Nanobody binding to small ribosomal subunit protein bS6

A tryptophan on a beta strand was the landmark of this site on small ribosomal subunit protein bS6 from an Omnitrophica bacterium. It shared the surface with lysines, arginines, tyrosines and a patch of aliphatic side chains. All structures and outcomes here came from a structural model and remain plausible but untested predictions.

Target sequence: MNNYEAIFIIKSDKEENIEKAINQITKNVTDNKGKVLKTEKWGNKRLAYPIKKHKEGAYIKLNFSLDPLQVVKLDKACKLISGILRALIIKK

Starting nanobody sequence: EVQLQASGGGLVQAGGSLRLSCAASRSLSDFLEMGWYRQAPGKQRELVASIDIIDYTYYPDSVKGRFAISRDNAENTVYLQMNSLKPEDTAVYYCNTAPPREPDFWGQGTQVTVSS

Co-folded model of the target and the binder:
Amino acid sequence: MNNYEAIFIIKSDKEENIEKAINQITKNVTDNKGKVLKTEKWGNKRLAYPIKKHKEGAYIKLNFSLDPLQVVKLDKACKLISGILRALIIKK
Amino acid sequence: EVQLQASGGGLVQAGGSLRLSCAASRSLSDFLEMGWYRQAPGKQRELVASIDIIDYTYYPDSVKGRFAISRDNAENTVYLQMNSLKPEDTAVYYCNTAPPREPDFWGQGTQVTVSS
């Protein structure tokens, strides 16, 4: 089990998209036998370039523990979430 | 508040190279993304390079393969290496940072002039 920090940029055109994406990310972590340690909502921010036609997104920071062998699986699962514009996973 | 000091501009002949520097008054780890923009007279400001906290980079097609963004966390400095410069690259170049919970910060511009 290693500690990770991830930053997600979520579609912010509807409030419900943000909460839905957070729930899906959390489920992906727990489905891979990880634990979410902290979730921080950082609010909306203009993007340097459009992603999927969105010019802004909601940033969240997630701290979690996960078996290193599951990180690629988690990354792939999160990329399938339609509400996520970008995911950045950083090993702690 | 963050202060950004852009430098390294100048006059260069077409085909030449320049390296721009953007020194930040705060740790680069405080920012999600840093970028270089340019604005030529009579044109809108456009992004030419960005680098994120895990070193993923983005370039528009107009500069891809010629420009390279990098950072030095120890010196709190972001660089733009510009190679194979063309007259159409002539512009004022600005650096920018995007902290997650604050407004974006902009540096003063540095002039790049490419003569034919």

Numbering runs sequentially along each chain, without an antibody scheme. At the start, the binder's CDR3 lay against target Trp42 and Lys45, while CDR2 reached target Tyr49, Leu88 and Ile90. Binder Glu33 in CDR1 and Asp52 in CDR2 both formed salt bridges with target Arg86. This design served as the first lead.

Predicted binding with Asp52Leu/Tyr58Ile, both in CDR2, worsened. Binder Asp52 had paired with target Arg86, and binder Tyr58 had rested against target Tyr49. The design gave up a charge and an aromatic ring together and could not be placed reliably, so the loss could not be assigned to either.

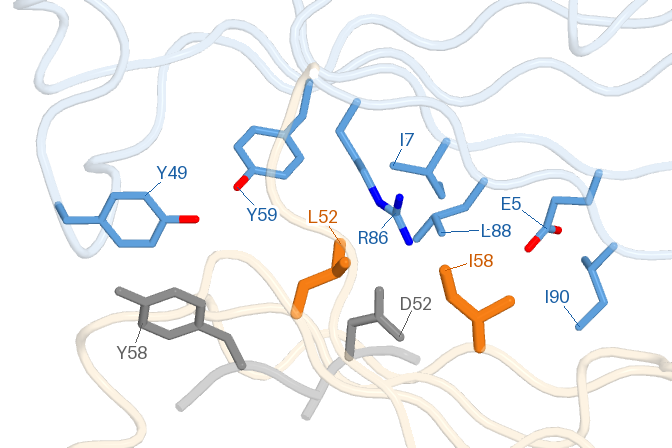
Asp52Leu/Tyr58Ile near target Tyr49, Arg86 and Leu88, with old side chains in gray, new ones in orange and target residues in blue. Each close-up shows one of several predicted models, with close polar atoms joined by dashes; the discussion ignores those that don't recur across predictions.

Under Pro100Arg in CDR3, modelled binding was impaired. The proline had lain against target Trp42, and no dependable arrangement emerged with arginine. Proline restricts the backbone, which may have mattered in this version of the loop.

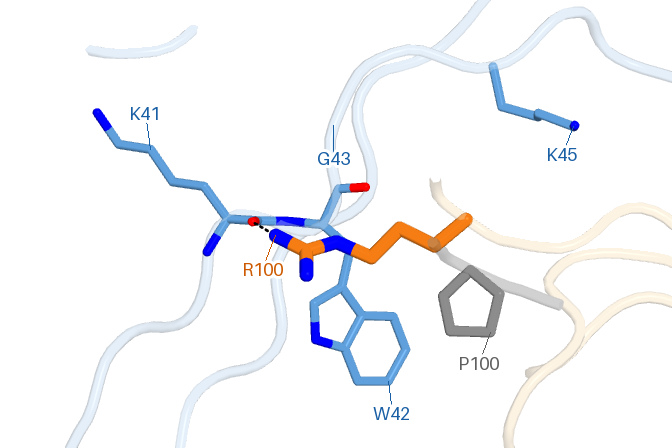
Pro100Arg near target Trp42 and Lys45.

The Glu33Gln design was predicted to bind tighter and became the current lead. This CDR1 residue exchanged its salt bridge with target Arg86 for a hydrogen bond to the backbone of target Ala48. An amide can donate hydrogen bonds where a carboxylate cannot, which may have suited that loop. Binder Ile53 also gained contact with target Ile7, and binder Tyr56 with target Arg86.

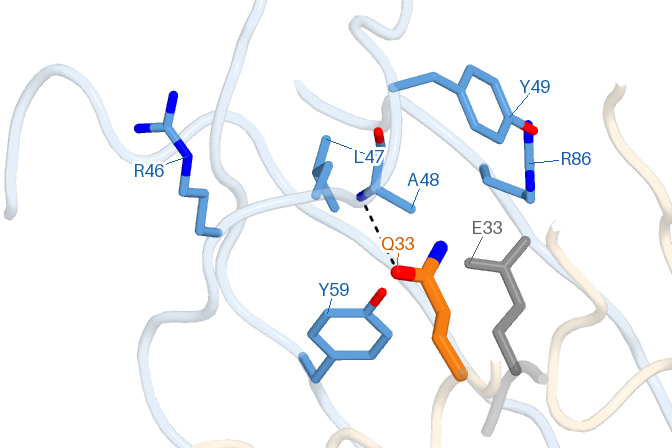
Glu33Gln near target Ala48, Tyr49 and Arg86.

For Ile54Leu in CDR2, the computed result was a gain over the current lead, and the mutation was kept. Isoleucine had touched target Arg86 and Leu88, while leucine also reached Ile7, Ile9 and Ala87. The two side chains are the same size, so branching farther from the backbone probably fitted this hydrophobic patch better.

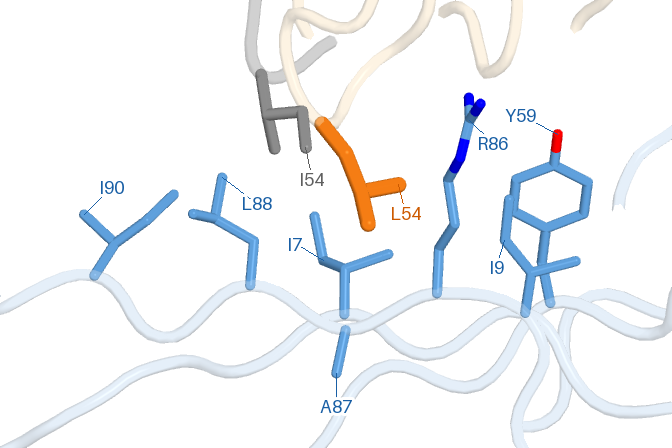
Ile54Leu near target Ile7, Ile9, Arg86, Ala87 and Leu88.

Predicted binding with Pro99Asp/Pro100Phe worsened sharply. In CDR3, the backbone of Pro99 had hydrogen-bonded to target Lys45, and Pro100 had met target Trp42. Removing both prolines may have loosened the loop, but the new complex was too uncertain to show this.

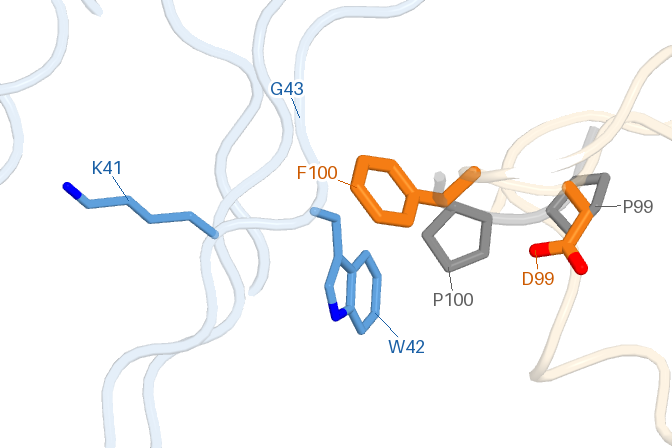
Pro99Asp/Pro100Phe near target Lys41, Trp42 and Gly43.

Under Gln33Glu/Tyr56Glu, modelled binding was severely impaired. Binder residue 33 returned to its salt bridge with target Arg86 and surrendered hydrogen bonds to the backbone of target Arg46 and Ala48. In CDR2, Tyr56 had leaned on the same Arg86, whereas glutamate found no lasting partner. The reversion probably contributed, though its share of the loss was unclear.

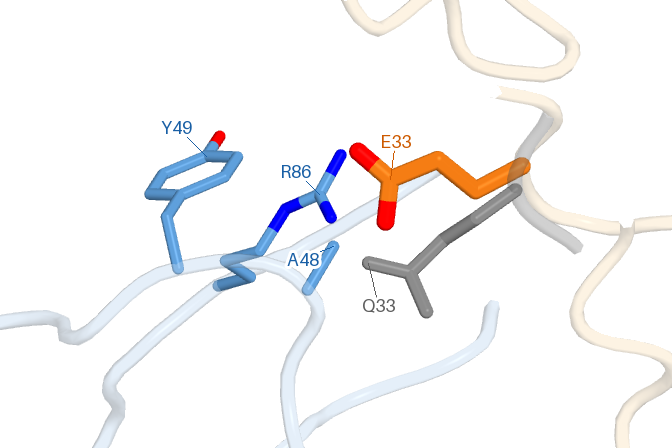
Gln33Glu near target Ala48, Tyr49 and Arg86, with the old binder laid onto the new pose.

The Ile53Phe/Tyr58Asn design was expected to bind far more weakly than the current lead. In CDR2, Ile53 had nestled among target Ile7, Trp42 and Tyr59, and Tyr58 had contacted target Tyr49. Crowding at the first position and loss of the ring at the second were both possible causes, with no trustworthy structure to separate them.

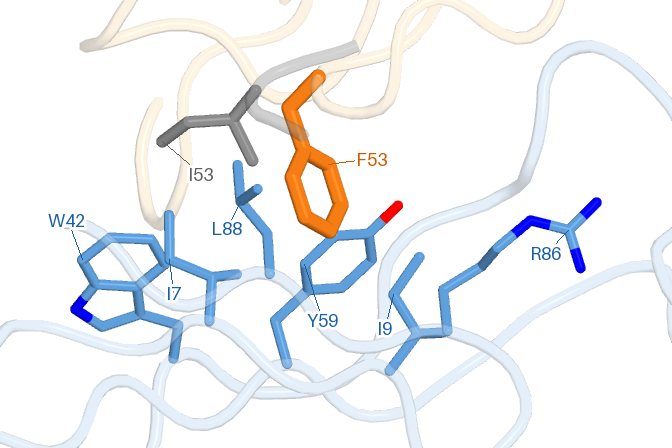
Ile53Phe near target Ile7, Trp42 and Tyr59.

For Thr57Ile/Pro100Arg/Arg101Tyr/Asp104Glu, the predicted result was a gain, and all four mutations were carried forward. In CDR3, Tyr101 stayed against target Trp42 and replaced the arginine's hydrogen bond to the target Lys41 backbone with bonds to target Glu40 and Trp42. The longer Glu104 paired with target Arg46 instead of Lys45. Binder Arg100 lay on target Trp42 and bonded through its backbone to target Lys45, although it approached the like charge of target Lys61.

Residue 57 in CDR2 made no stable contact before or after. Framework Tyr37 gained a hydrogen bond to target Arg46, while binder Asp52 lost its salt bridge. No single mutation could be credited, but Pro100Arg had been unfavorable alone, so its effect apparently depended on the surrounding sequence.

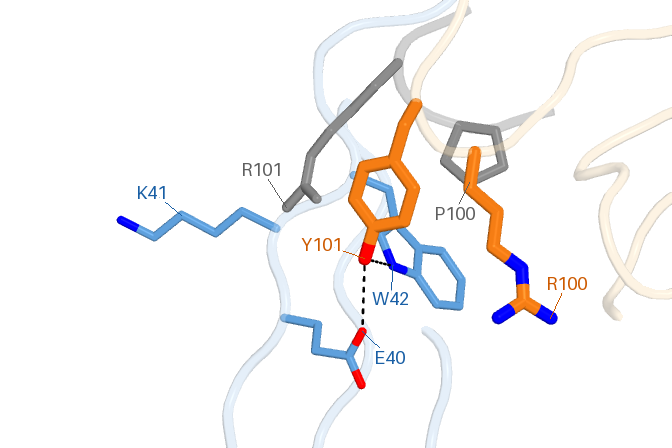
Pro100Arg/Arg101Tyr near target Glu40, Lys41 and Trp42.

Computed binding with Arg100Trp/Glu104Tyr worsened greatly, and the binder had no convincing placement. The design removed the acid that had paired with target Arg46 and put a bulky ring where arginine had met target Trp42. Either CDR3 change could have been responsible.

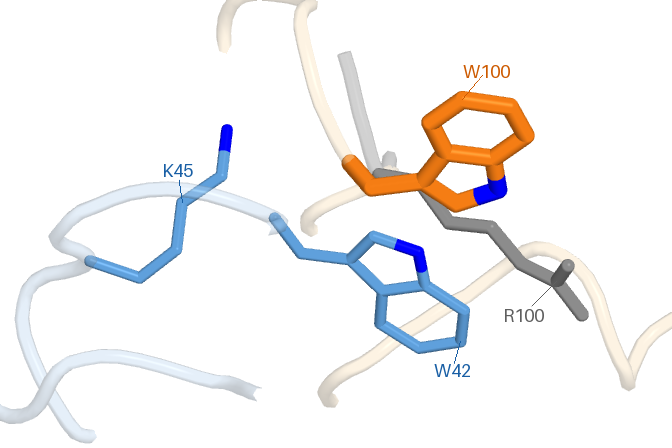
Arg100Trp near target Trp42 and Lys45.

Under Leu54Gly, predicted binding was impaired. The CDR2 leucine had covered the patch around target Ile7, Ile9 and Leu88, whereas glycine only grazed Leu88. Binder Asp52 recovered its salt bridge with target Arg86, which apparently did not make up for the missing hydrophobic contact.

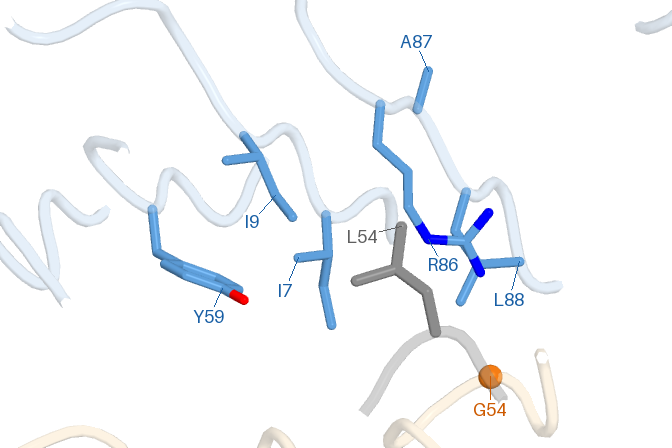
Leu54Gly near target Ile7, Ile9 and Leu88.

The Ile53Tyr design was modelled as binding far more weakly than the current lead. The tyrosine hydrogen-bonded to target Glu5 and still touched target Ile7 and Trp42, but no longer Tyr59. Binder Gln33 lost its bond to target Ala48, and binder Leu54 traded target Ile9 and Arg86 for Ile90. The larger side chain seemed to have gained a polar contact by disturbing the fit around it.

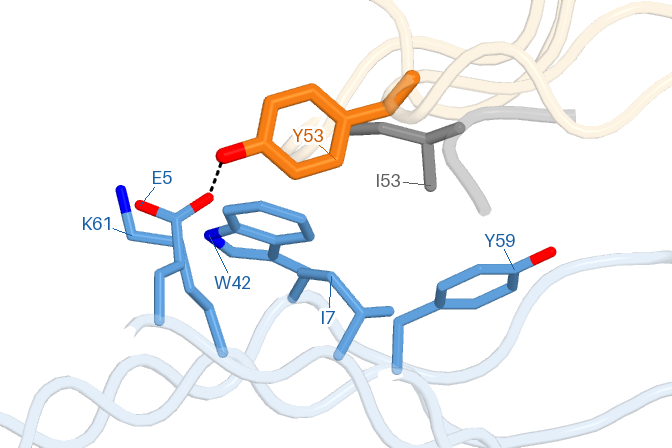
Ile53Tyr near target Glu5, Ile7, Trp42 and Tyr59.

For Tyr56Arg in CDR2, the predicted result was a large loss. The tyrosine had lain against target Arg86, so the mutation removed a ring and introduced a positive charge near another. Repulsion was a reasonable guess, although the new complex was poorly defined.

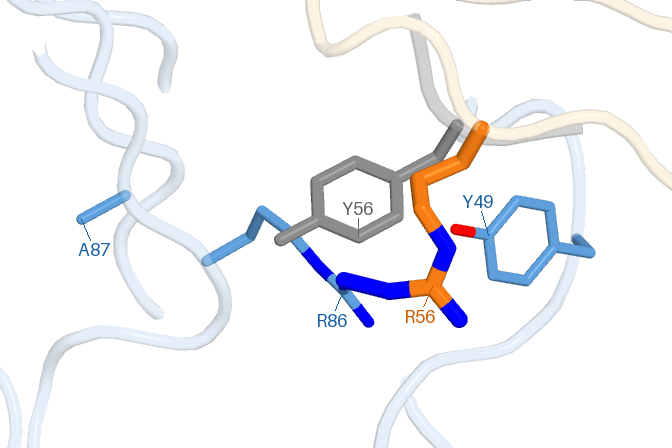
Tyr56Arg near target Tyr49, Arg86 and Ala87.

Modelled binding with Tyr58His held. Histidine rested against target Tyr49 as the CDR2 tyrosine had, suggesting that a smaller aromatic ring was enough. The current lead kept Tyr58.

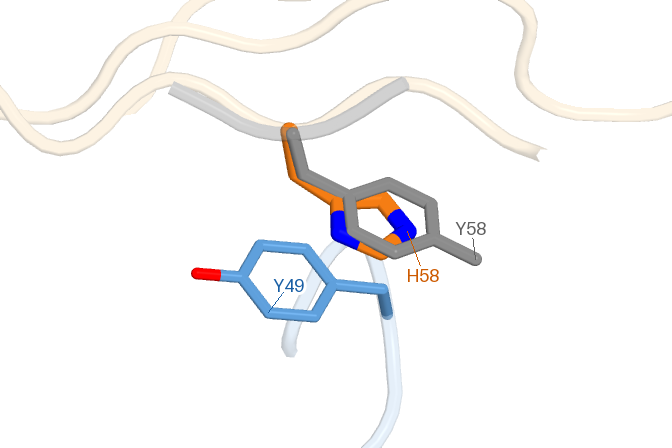
Tyr58His near target Tyr49.

Under Asp55Asn/Ala98Gln, predicted binding was improved, and this design became the current lead. In CDR3, Ala98 had lacked a regular partner, whereas the longer glutamine reached target Lys45. Residue 55 in CDR2 had no persistent target contact in either form. Hydrogen bonds from the backbones of binder Pro99 and Glu102 to target Lys45 disappeared, as did the one from binder Gln33 to the target Arg46 backbone. The contacts therefore explained the gain only partly, and neither mutation was tried alone.

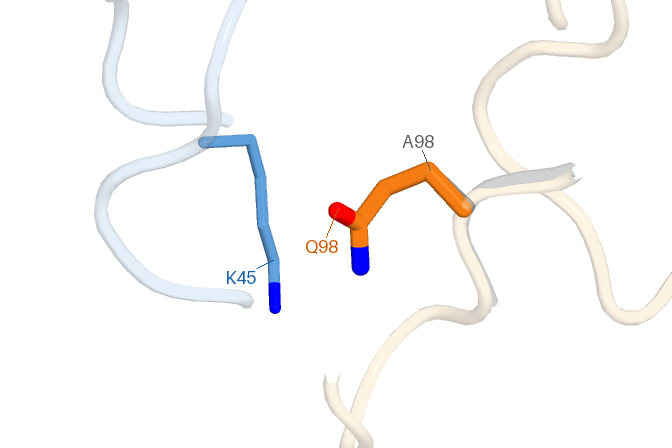
Ala98Gln near target Lys45.

The Arg100Tyr design was expected to bind more weakly than the current lead. Tyrosine preserved this CDR3 position's contacts with target Trp42 and Lys45 and removed the like charge near target Lys61. The contacts did not explain the loss.

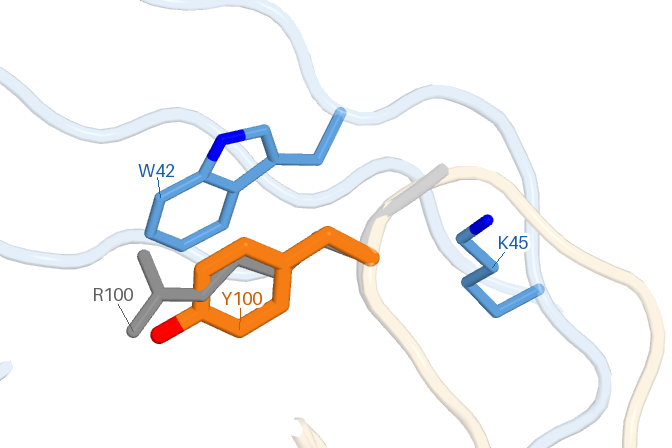
Arg100Tyr near target Trp42 and Lys45.

For Tyr101His, the computed result was about parity with the current lead, which kept its tyrosine. Histidine gave up the hydrogen bonds to target Glu40 and Trp42 and only brushed target Trp42 and Lys45. Those CDR3 bonds thus appeared to be dispensable, unless a restored bond from binder Gln33 to the target Arg46 backbone compensated.

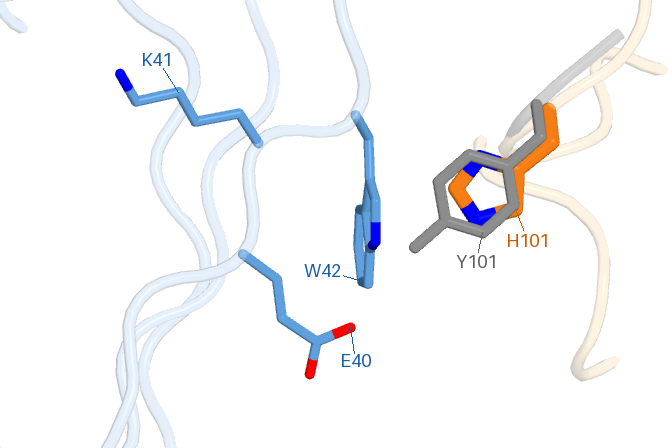
Tyr101His near target Glu40, Lys41 and Trp42.

Predicted binding with Gln98Asp worsened, and the glutamine stayed. Aspartate formed a salt bridge with target Lys45, and the hydrogen bonds lost with Asp55Asn/Ala98Gln returned. However, binder Arg100 lost its backbone bond to target Lys45, and binder Gln33 lost its packing against target Ala48. These losses, or the cost of stripping water from a carboxylate, may have outweighed the new ion pair.

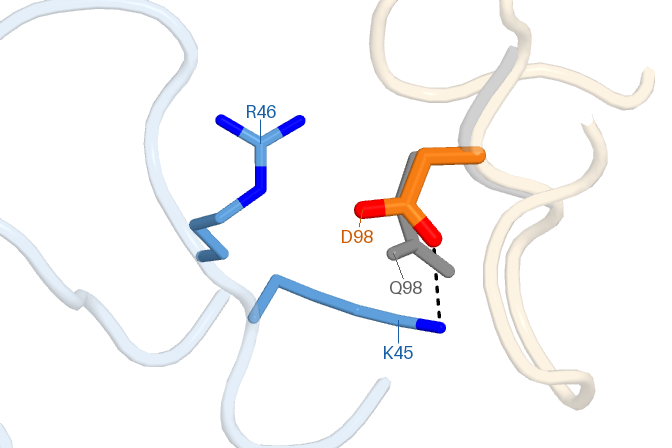
Gln98Asp near target Lys45 and Arg46.

The best design overall was Glu33Gln/Ile54Leu/Asp55Asn/Thr57Ile/Ala98Gln/Pro100Arg/Arg101Tyr/Asp104Glu. It was predicted to bind far better than the starting nanobody, with a confidently modelled interface.

Final sequence: EVQLQASGGGLVQAGGSLRLSCAASRSLSDFLQMGWYRQAPGKQRELVASIDILNYIYYPDSVKGRFAISRDNAENTVYLQMNSLKPEDTAVYYCNTQPRYEPEFWGQGTQVTVSS

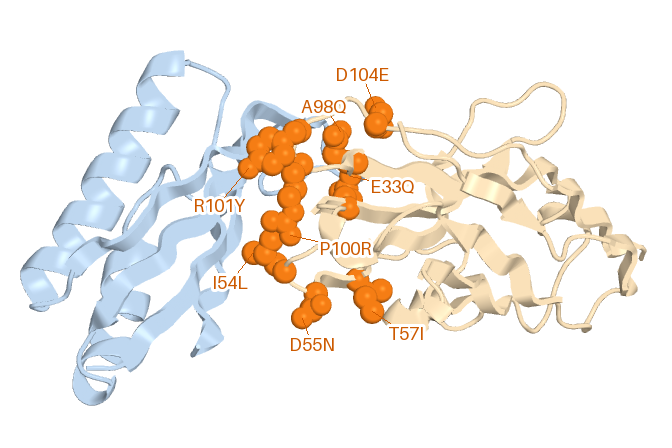
The final complex, with the target in pale blue, the binder in pale orange and side chains that differ from the start as orange spheres.

The predictions favored a binder that covered the target's hydrophobic strand surface with aliphatic CDR2 side chains: isoleucine at 53 against target Ile7, Trp42 and Tyr59, and leucine at 54 against the patch around target Ile9 and Leu88. They also favored glutamine at binder position 33 for the target Ala48 backbone and tyrosine at 56 against target Arg86, with either tyrosine or histidine at 58 against target Tyr49. In CDR3, the preferred combination placed Gln98 on target Lys45, Arg100 on target Trp42 and Glu104 beside target Arg46, while position 101 accepted tyrosine or histidine.

The predictions argued against aromatic rings at binder positions 53 and 100, glycine at 54 and charged residues at 56, although some of that evidence came from combined mutations. They also discouraged adding acids simply because the site was rich in lysine and arginine. At both binder positions 33 and 98, neutral glutamine was preferred to an acid that formed a salt bridge.